Biochemist: The target is decorin from Clupeocephala: MSHLSYFFRRLGLSYNEISSVENGTLANVPHLRELHLDNNALTTVPAGLSDHKYIQVVYLHTNKISAVGTGDFCPPGLNHKKAMYSGISLFGNPVPYWEVQPITFRCVFDRSAIQLGNYRKK

The starting nanobody is: QVQLVESGGGSVQAGGSLRLSCAASGSTSSIYQMGWFRQAPGKEREGVAALINKTGIPYYADSVKGRFTVSLDNAKNTVYLQMNSLKPEDTALYYCAAQRLYVSSTGTISVQTYWGQGTQVTVSA

Here is the predicted structure of the unmutated complex.
């Protein structure tokens, strides 16, 4: 049985006009594996992803995110306890891809799992 | 706030049946999904059966498919677990869980998971 579809491990919140995720929300779902927040109105990457031990898939494409910090997805240094991301999508955001430092994605399984896509200035 | 109260646990011989109930109270209109988990001594808690509240669509662990049925009574905000053809391996503390999804008027989301205290199921050979 695939580990990606087990009990309370996926939140599908696409197309909900969501503008932010309340701080502490991801700590309340510590066993989450997949978070789908694409096609919303987020202006920042949700807090708590870097501290989340088990999350592997985060869809954030087609939002209003304008910057991605080096600590938004991955904790500093070596992370012996955090699962590697297998999918992060950020395409369709006004984030300039050339400003996203490579170290931002230091905890990903494979670089092909990261989808930055085209920059949208407006 | 969501409160969960389980009932229906007990002892039964292998091959027998039990029906667990979990009544939800409080902010129940925002419950996204409900389900059952179990934990045997010395083992990690595992999911058993759950459903998406709006659709009633259930899903099951492989070890219980065909033997257990999860269902929801929306009017009573009560989820049930019908357990048939019970085996000694089903012996565990069974927990009800509910995941609440709240979206504010400004578009801010929060998610919380609530757990019951658990009800013991013991299946003797």
């Amino acid at each position: 049985m695939s580990h990606l579809s087990y009990f309370f491990r996926r939140l599908g919140l696409s197309y909900n006009e969501i503008s932010s995720v309340e701080n502490g929300t991801l700590a309340n779902v510590p066993h989450l594996r997949e978070l789908h927040l694409d096609n919303n109105a987020l202006t920042t990457v949700p807090a708590g992803l870097s501290d989340h031990k088990y999350i592997q898939v985060v869809y954030l494409h087609t939002n209003k995110i304008s910057a991605v910090g080096t600590g938004d997805f991955c904790p500093p240094g070596l992370n012996h306890k955090k699962a590697m991301y297998s999918g992060i999508s950020l395409f369709g955001n006004p984030v300039p891809y050339w400003e996203v430092q490579p170290i931002t994605f230091r905890c990903v399984f494979d670089r092909s799992a990261i989808q930055l896509g085209n920059y949208r200035k407006k | 706030q969501v409160q969960l109260v389980e009932s229906g646990g007990g002892s039964v011989q292998a091959g027998g049946s039990l029906r667990l109930s979990c009544a939800a109270s409080g902010s129940t209109s925002s419950i996204y999904q409900m389900g059952w988990f179990r934990q045997a001594p010395g083992k990690e808690r595992e999911g058993v059966a759950a459903l998406i509240n709006k659709t009633g669509i259930p899903y099951y662990a492989d070890s219980v498919k065909g033997r257990f049925t999860v269902s929801l009574d929306n009017a009573k905000n009560t989820v049930y677990l019908q357990m048939n053809s019970l085996k000694p391996e089903d012996t565990a503390l069974y927990y009800c869980a509910a995941q609440r999804l709240y979206v504010s008027s400004t578009g801010t989301i929060s998610v919380q998971t609530y757990w019951g205290q658990g009800t013991q199921v013991t299946v003797s050979a």

Where do they meet?

Structural biologist: Numbering sequentially along each chain, decorin's Phe7 and Phe8 sit against the nanobody's framework and CDRs. CDR3 also covers decorin's Leu11, Leu13, Ile18, Val21 and Val29, and pairs with its backbone at Ser19, Ser20 and Glu22. All structures and binding changes here are computed, not measured.

Biochemist: What does Q33I/T113H do in round one?

Structural biologist: Nanobody Gln33 in CDR1 and Thr113 in CDR3 both touch decorin's Phe8. The pair is predicted to be strongly deleterious, so the start remains our reference, the best design so far. No reliable pose emerges to explain why.

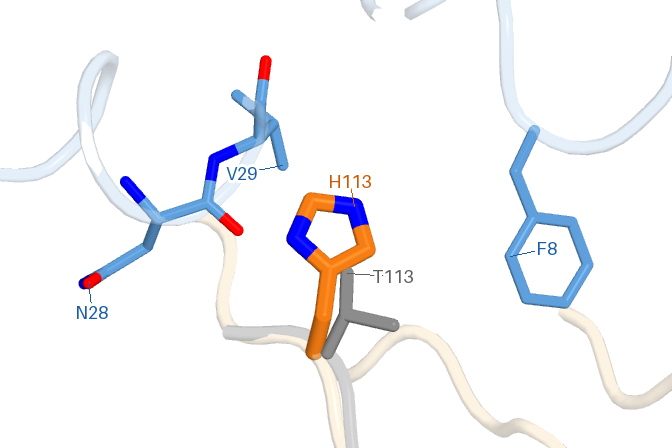
T113H overlaid on the earlier pose near decorin's Phe8, Asn28 and Val29, with the old side chain gray, the new orange and target residues blue. Dashes in these pictures mark polar contacts in a single prediction; the text follows the consensus of the predictions, so the two can differ.

Biochemist: And G35N/I109K?

Structural biologist: CDR1's Gly35 grazes decorin's Phe8, while CDR3's Ile109 rests on decorin's Ile18 and Val21. Predicted binding is far weaker. The pose is uncertain, but burying lysine's charge among hydrophobic groups could be costly.

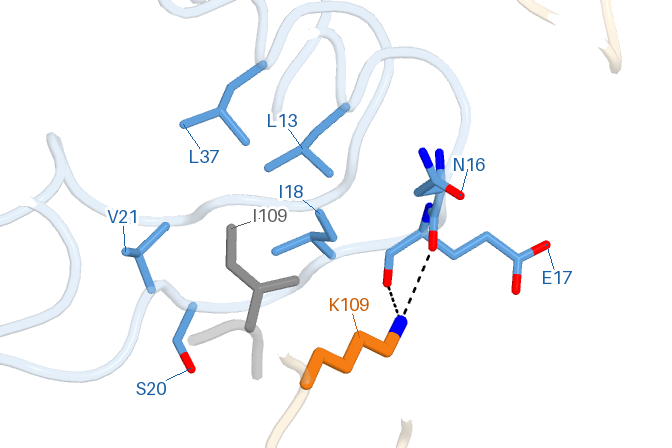
I109K near decorin's Leu13, Ile18 and Val21.

Biochemist: What about Y59V/I109F?

Structural biologist: CDR2's Tyr59 contacts decorin's Phe7, and nanobody Ile109 has the hydrophobic partners just described. The result is predicted to be neutral. Valine still meets Phe7 and phenylalanine adds decorin's Leu13 and Thr25, but nanobody Val111 loses decorin's Leu11, perhaps offsetting the gain.

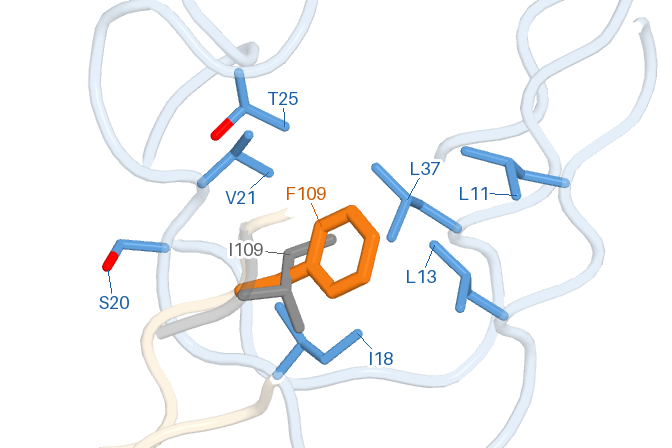
I109F among decorin's Leu13, Ile18, Val21 and Thr25.

Biochemist: How does A50I/T113W fare?

Structural biologist: CDR2's Ala50 lies against decorin's Phe7, and nanobody Thr113 against the neighbouring Phe8. Predicted binding is much weaker, with no dependable pose. Either larger side chain might crowd those rings.

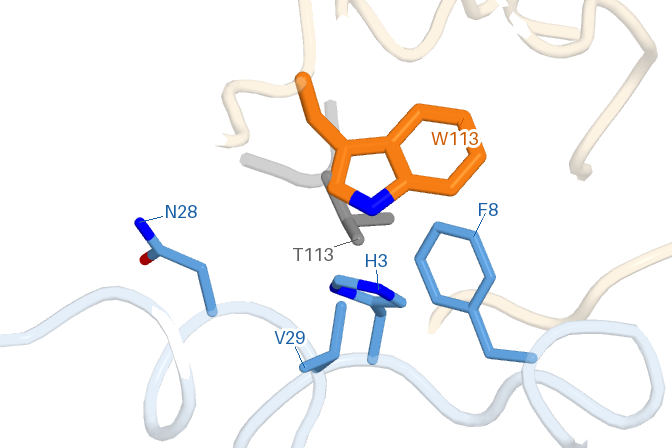
T113W near decorin's His3, Phe8, Asn28 and Val29.

Biochemist: And Q33E/T113I?

Structural biologist: Both original residues contact decorin's Phe8. This pair is predicted to be beneficial and becomes the reference. Both replacements keep that contact, and Ile113 also reaches decorin's Val29. Isoleucine keeps threonine's branching without its hydroxyl, plausibly suiting this nonpolar spot, though the glutamate may contribute too.

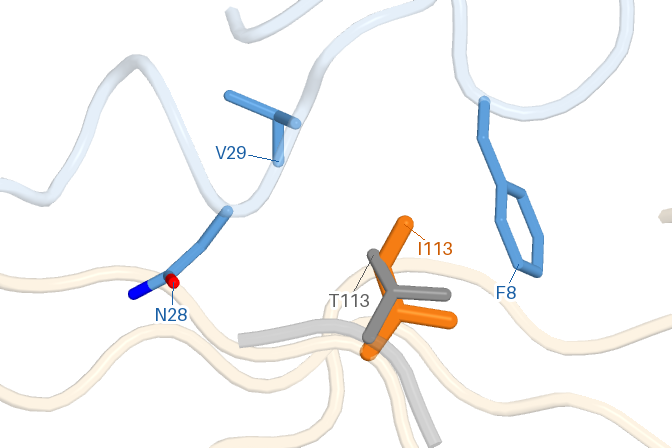
T113I beside decorin's Phe8, Asn28 and Val29.

Biochemist: From there, what does A50L/G107T do?

Structural biologist: Nanobody Ala50 touches decorin's Phe7, while CDR3's Gly107 hydrogen-bonds to the backbone of decorin's Ser19 and Ser20. The round is predicted to be deleterious. Leucine adds decorin's Phe8, and threonine bonds to its Glu17 and Ser19 but loses Ser20. Crowding or disturbed backbone pairing may outweigh the additions.

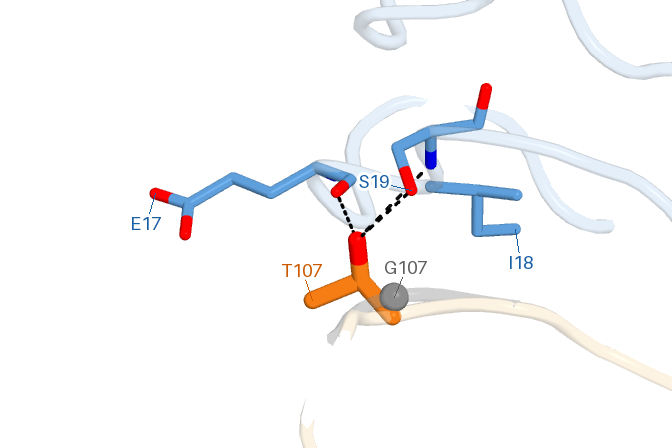
G107T beside decorin's Glu17, Ile18 and Ser19.

Biochemist: What about Y59S/V111L?

Structural biologist: Nanobody Tyr59 leans on decorin's Phe7, and CDR3's Val111 on decorin's Leu11, Thr25 and Val29. Predicted binding is essentially unchanged. Leucine keeps those partners, while serine only brushes Phe7, suggesting the tyrosine ring is dispensable.

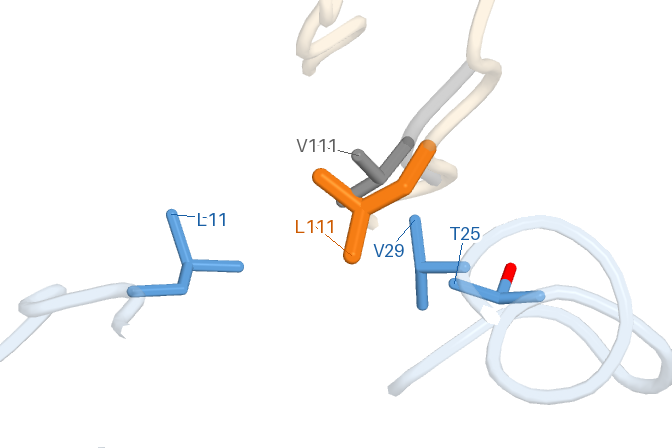
V111L among decorin's Leu11, Thr25 and Val29.

Biochemist: And L101I/V111I?

Structural biologist: CDR3's Leu101 touches decorin's Leu13, and Val111 occupies the patch just described. Predicted binding is stronger, making this the new reference. Ile101 adds decorin's Leu11, Ile111 gains a backbone hydrogen bond to decorin's Thr25, and nanobody Tyr32 reaches decorin's Leu13. Together, the mutations probably fit the hydrophobic surface more snugly.

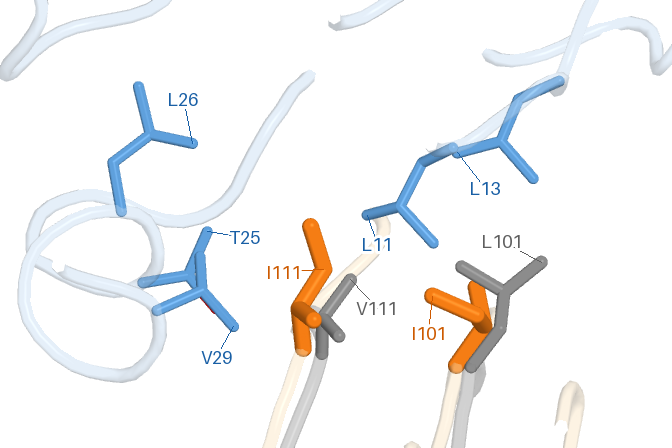
L101I/V111I with decorin's Leu11, Leu13, Thr25 and Val29.

Biochemist: What happens with Q99L/G107R?

Structural biologist: CDR3's Gln99 lies on decorin's Phe8 and Leu11, and Gly107 pairs with decorin's Ser19 and Ser20. The combination is predicted to be neutral. Leucine adds decorin's Val29, while arginine reaches its Asn16, Glu17 and Ile18 but gives up Ser20. Nanobody Tyr32 and Thr106 also lose contacts, so gains and losses may cancel.

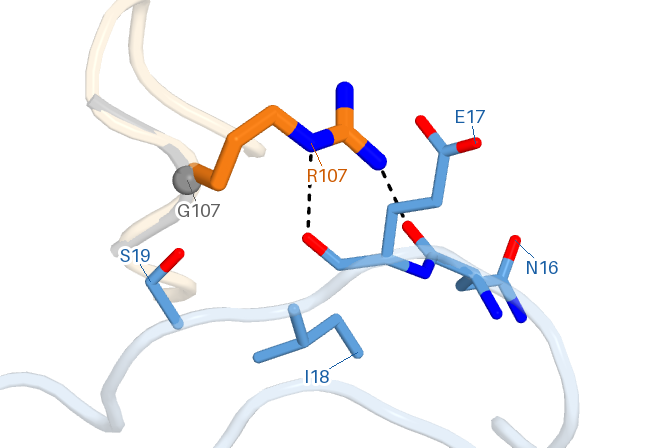
G107R near decorin's Asn16, Glu17, Ile18 and Ser19.

Biochemist: And I109W/S110G?

Structural biologist: In CDR3, Ile109 covers decorin's Ile18 and Val21, and Ser110 hydrogen-bonds to decorin's Glu22. This is predicted to be severely deleterious. Tryptophan touches more of decorin, including Leu35 and Leu37, but glycine drops the Glu22 bond, and nanobody Tyr32 and Tyr59 lose bonds to the target's backbone. The large ring may shift the interface, or glycine may loosen the loop.

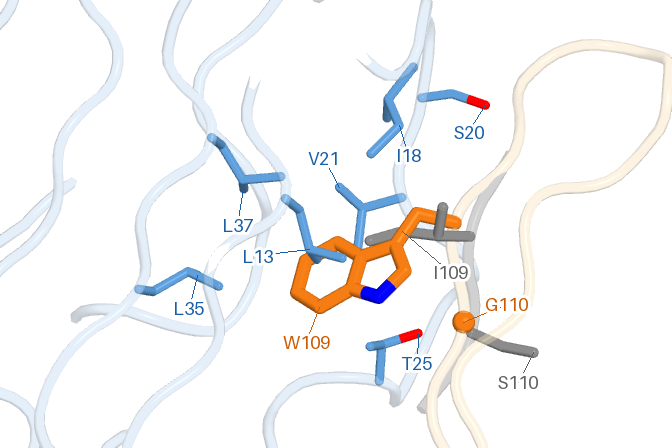
I109W/S110G with decorin's Ile18, Val21, Leu35 and Leu37.

Biochemist: How about T108I/I109M?

Structural biologist: CDR3's Thr108 bonds to decorin's Ser20 and touches its Glu22, while Ile109 meets decorin's Ile18 and Val21. Predicted binding stays about level. The threonine's hydrogen bond disappears, but methionine keeps the backbone pairing and adds decorin's Leu13, possibly compensating.

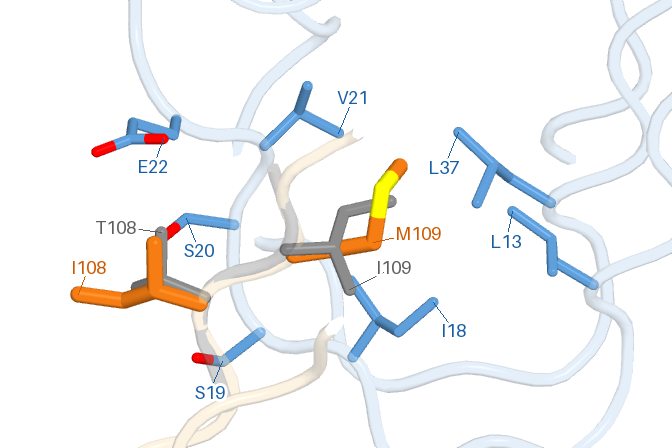
T108I/I109M near decorin's Leu13, Ile18, Ser20 and Glu22.

Biochemist: And Q99L/I101V?

Structural biologist: Nanobody Gln99 contacts decorin's Phe8 and Leu11, and Ile101 contacts decorin's Leu11 and Leu13. These mutations are predicted to be beneficial and join the reference. Their partners stay the same, while framework Phe37 and Glu46 pick up decorin's Leu4 and His3, respectively. Leucine may suit these nonpolar surroundings, but it brought no gain alongside G107R, so neither mutation earns sole credit.

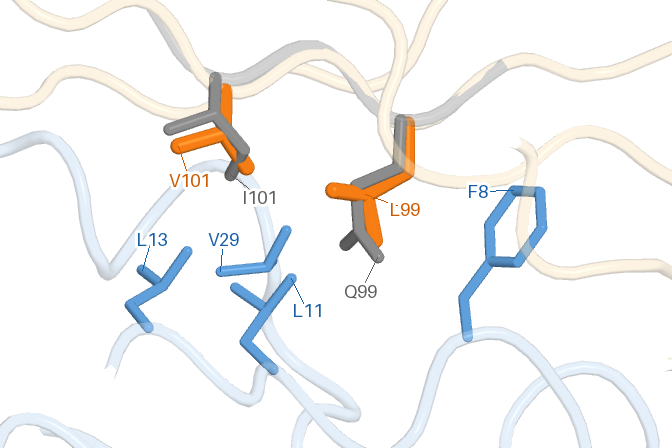
Q99L/I101V with decorin's Phe8, Leu11, Leu13 and Val29.

Biochemist: What does G107R/T108I do?

Structural biologist: Nanobody Gly107 and Thr108 hydrogen-bond along decorin's Ser19 and Ser20. The change is predicted to be neutral. Arginine forms a salt bridge with decorin's Glu22, and Ile108 takes over Ile109's contacts with decorin's Ile18 and Ser20. The loop seems to slip into a comparable register.

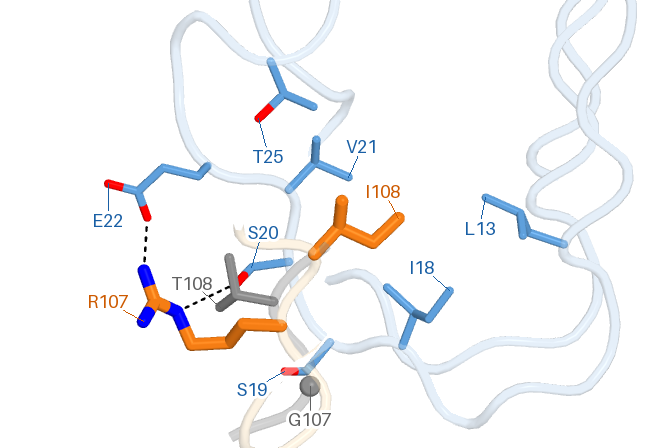
G107R/T108I near decorin's Ile18, Ser20, Val21 and Glu22.

Biochemist: And L99S/I109R?

Structural biologist: Nanobody Leu99 covers decorin's Phe8 and Leu11, and Ile109 covers decorin's Ile18 and Val21. Predicted binding is far weaker, and the pose changes. Serine merely skims decorin's Phe7, while arginine lies by its Asn16, Glu17 and Ile18. Polar replacements probably undo hydrophobic anchoring.

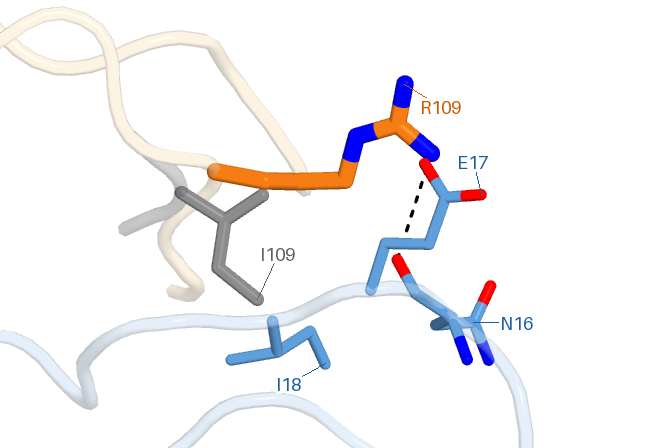
I109R near decorin's Asn16, Glu17 and Ile18, with the old binder overlaid on the new pose.

Biochemist: What about T106Y/G107A?

Structural biologist: Both CDR3 residues bond through their backbones to decorin's Ser19, and glycine to its Ser20 too. Predicted binding hardly moves. Tyrosine makes little contact, while alanine preserves the backbone pairing and touches decorin's Ile18, which may balance the loss.

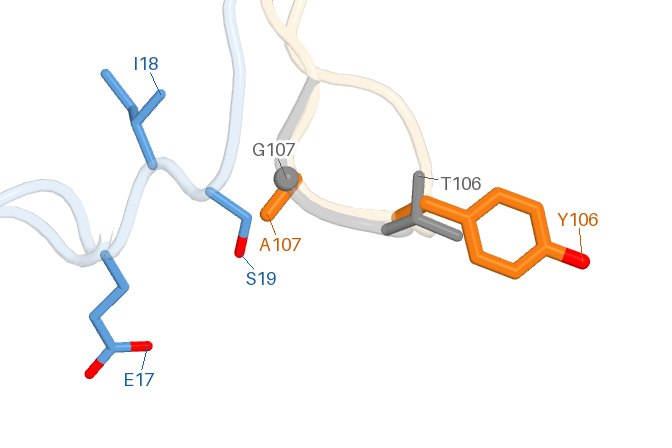
T106Y/G107A beside decorin's Glu17, Ile18 and Ser19.

Biochemist: And G35I/G107N?

Structural biologist: Nanobody Gly35 scarcely reaches decorin's Phe8, and Gly107 pairs with those same target serines. This round is predicted to be deleterious. Isoleucine meets decorin's Phe7 and Phe8, but framework Phe37 loses Phe7, and asparagine loses decorin's Ser20. Added bulk may displace existing contacts.

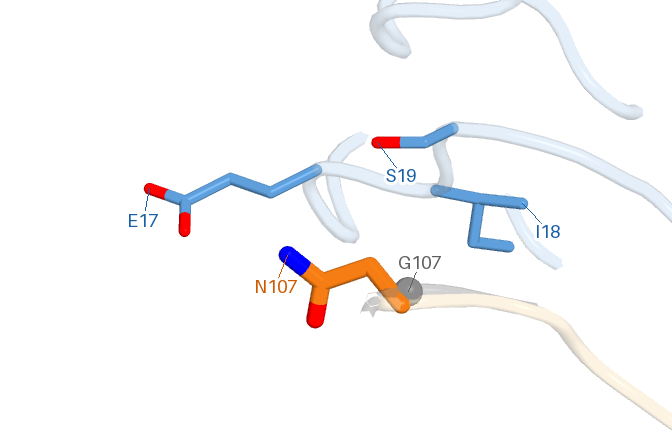
G107N beside decorin's Glu17, Ile18 and Ser19.

Biochemist: Which design is best overall?

Structural biologist: The round twelve reference, carrying Q33E/Q99L/L101V/V111I/T113I. Its interface is confidently modelled, and predicted binding is far stronger than at the start. Its sequence is: QVQLVESGGGSVQAGGSLRLSCAASGSTSSIYEMGWFRQAPGKEREGVAALINKTGIPYYADSVKGRFTVSLDNAKNTVYLQMNSLKPEDTALYYCAALRVYVSSTGTISIQIYWGQGTQVTVSA

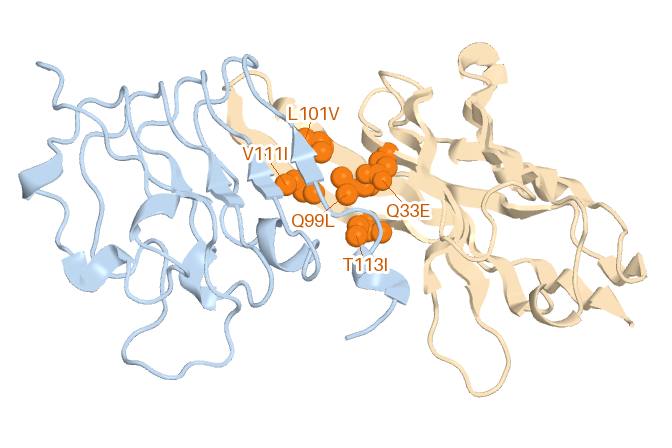
The final complex, with decorin pale blue, the nanobody pale orange and side chains differing from the start as orange spheres.

Biochemist: So what does this target want from a binder?

Structural biologist: The predictions favor medium-sized aliphatic side chains in CDR3: Leu99, Val101, Ile111 and Ile113 over decorin's Phe8, Leu11, Leu13 and Val29, and Ile109 on decorin's Ile18 and Val21. Phenylalanine and methionine also appear tolerated at 109. They favor keeping nanobody residues 107 to 109 paired with decorin's backbone, and small residues at 35 and 50, leaving room for decorin's phenylalanines against framework Phe37.

Mutations came in pairs, so individual blame is tentative. Still, the predictions argue against positive charge or tryptophan at 109, aromatic rings at 113, serine at 99, glycine at 110, and threonine or asparagine at 107. Extra contacts alone do not ensure stronger predicted binding.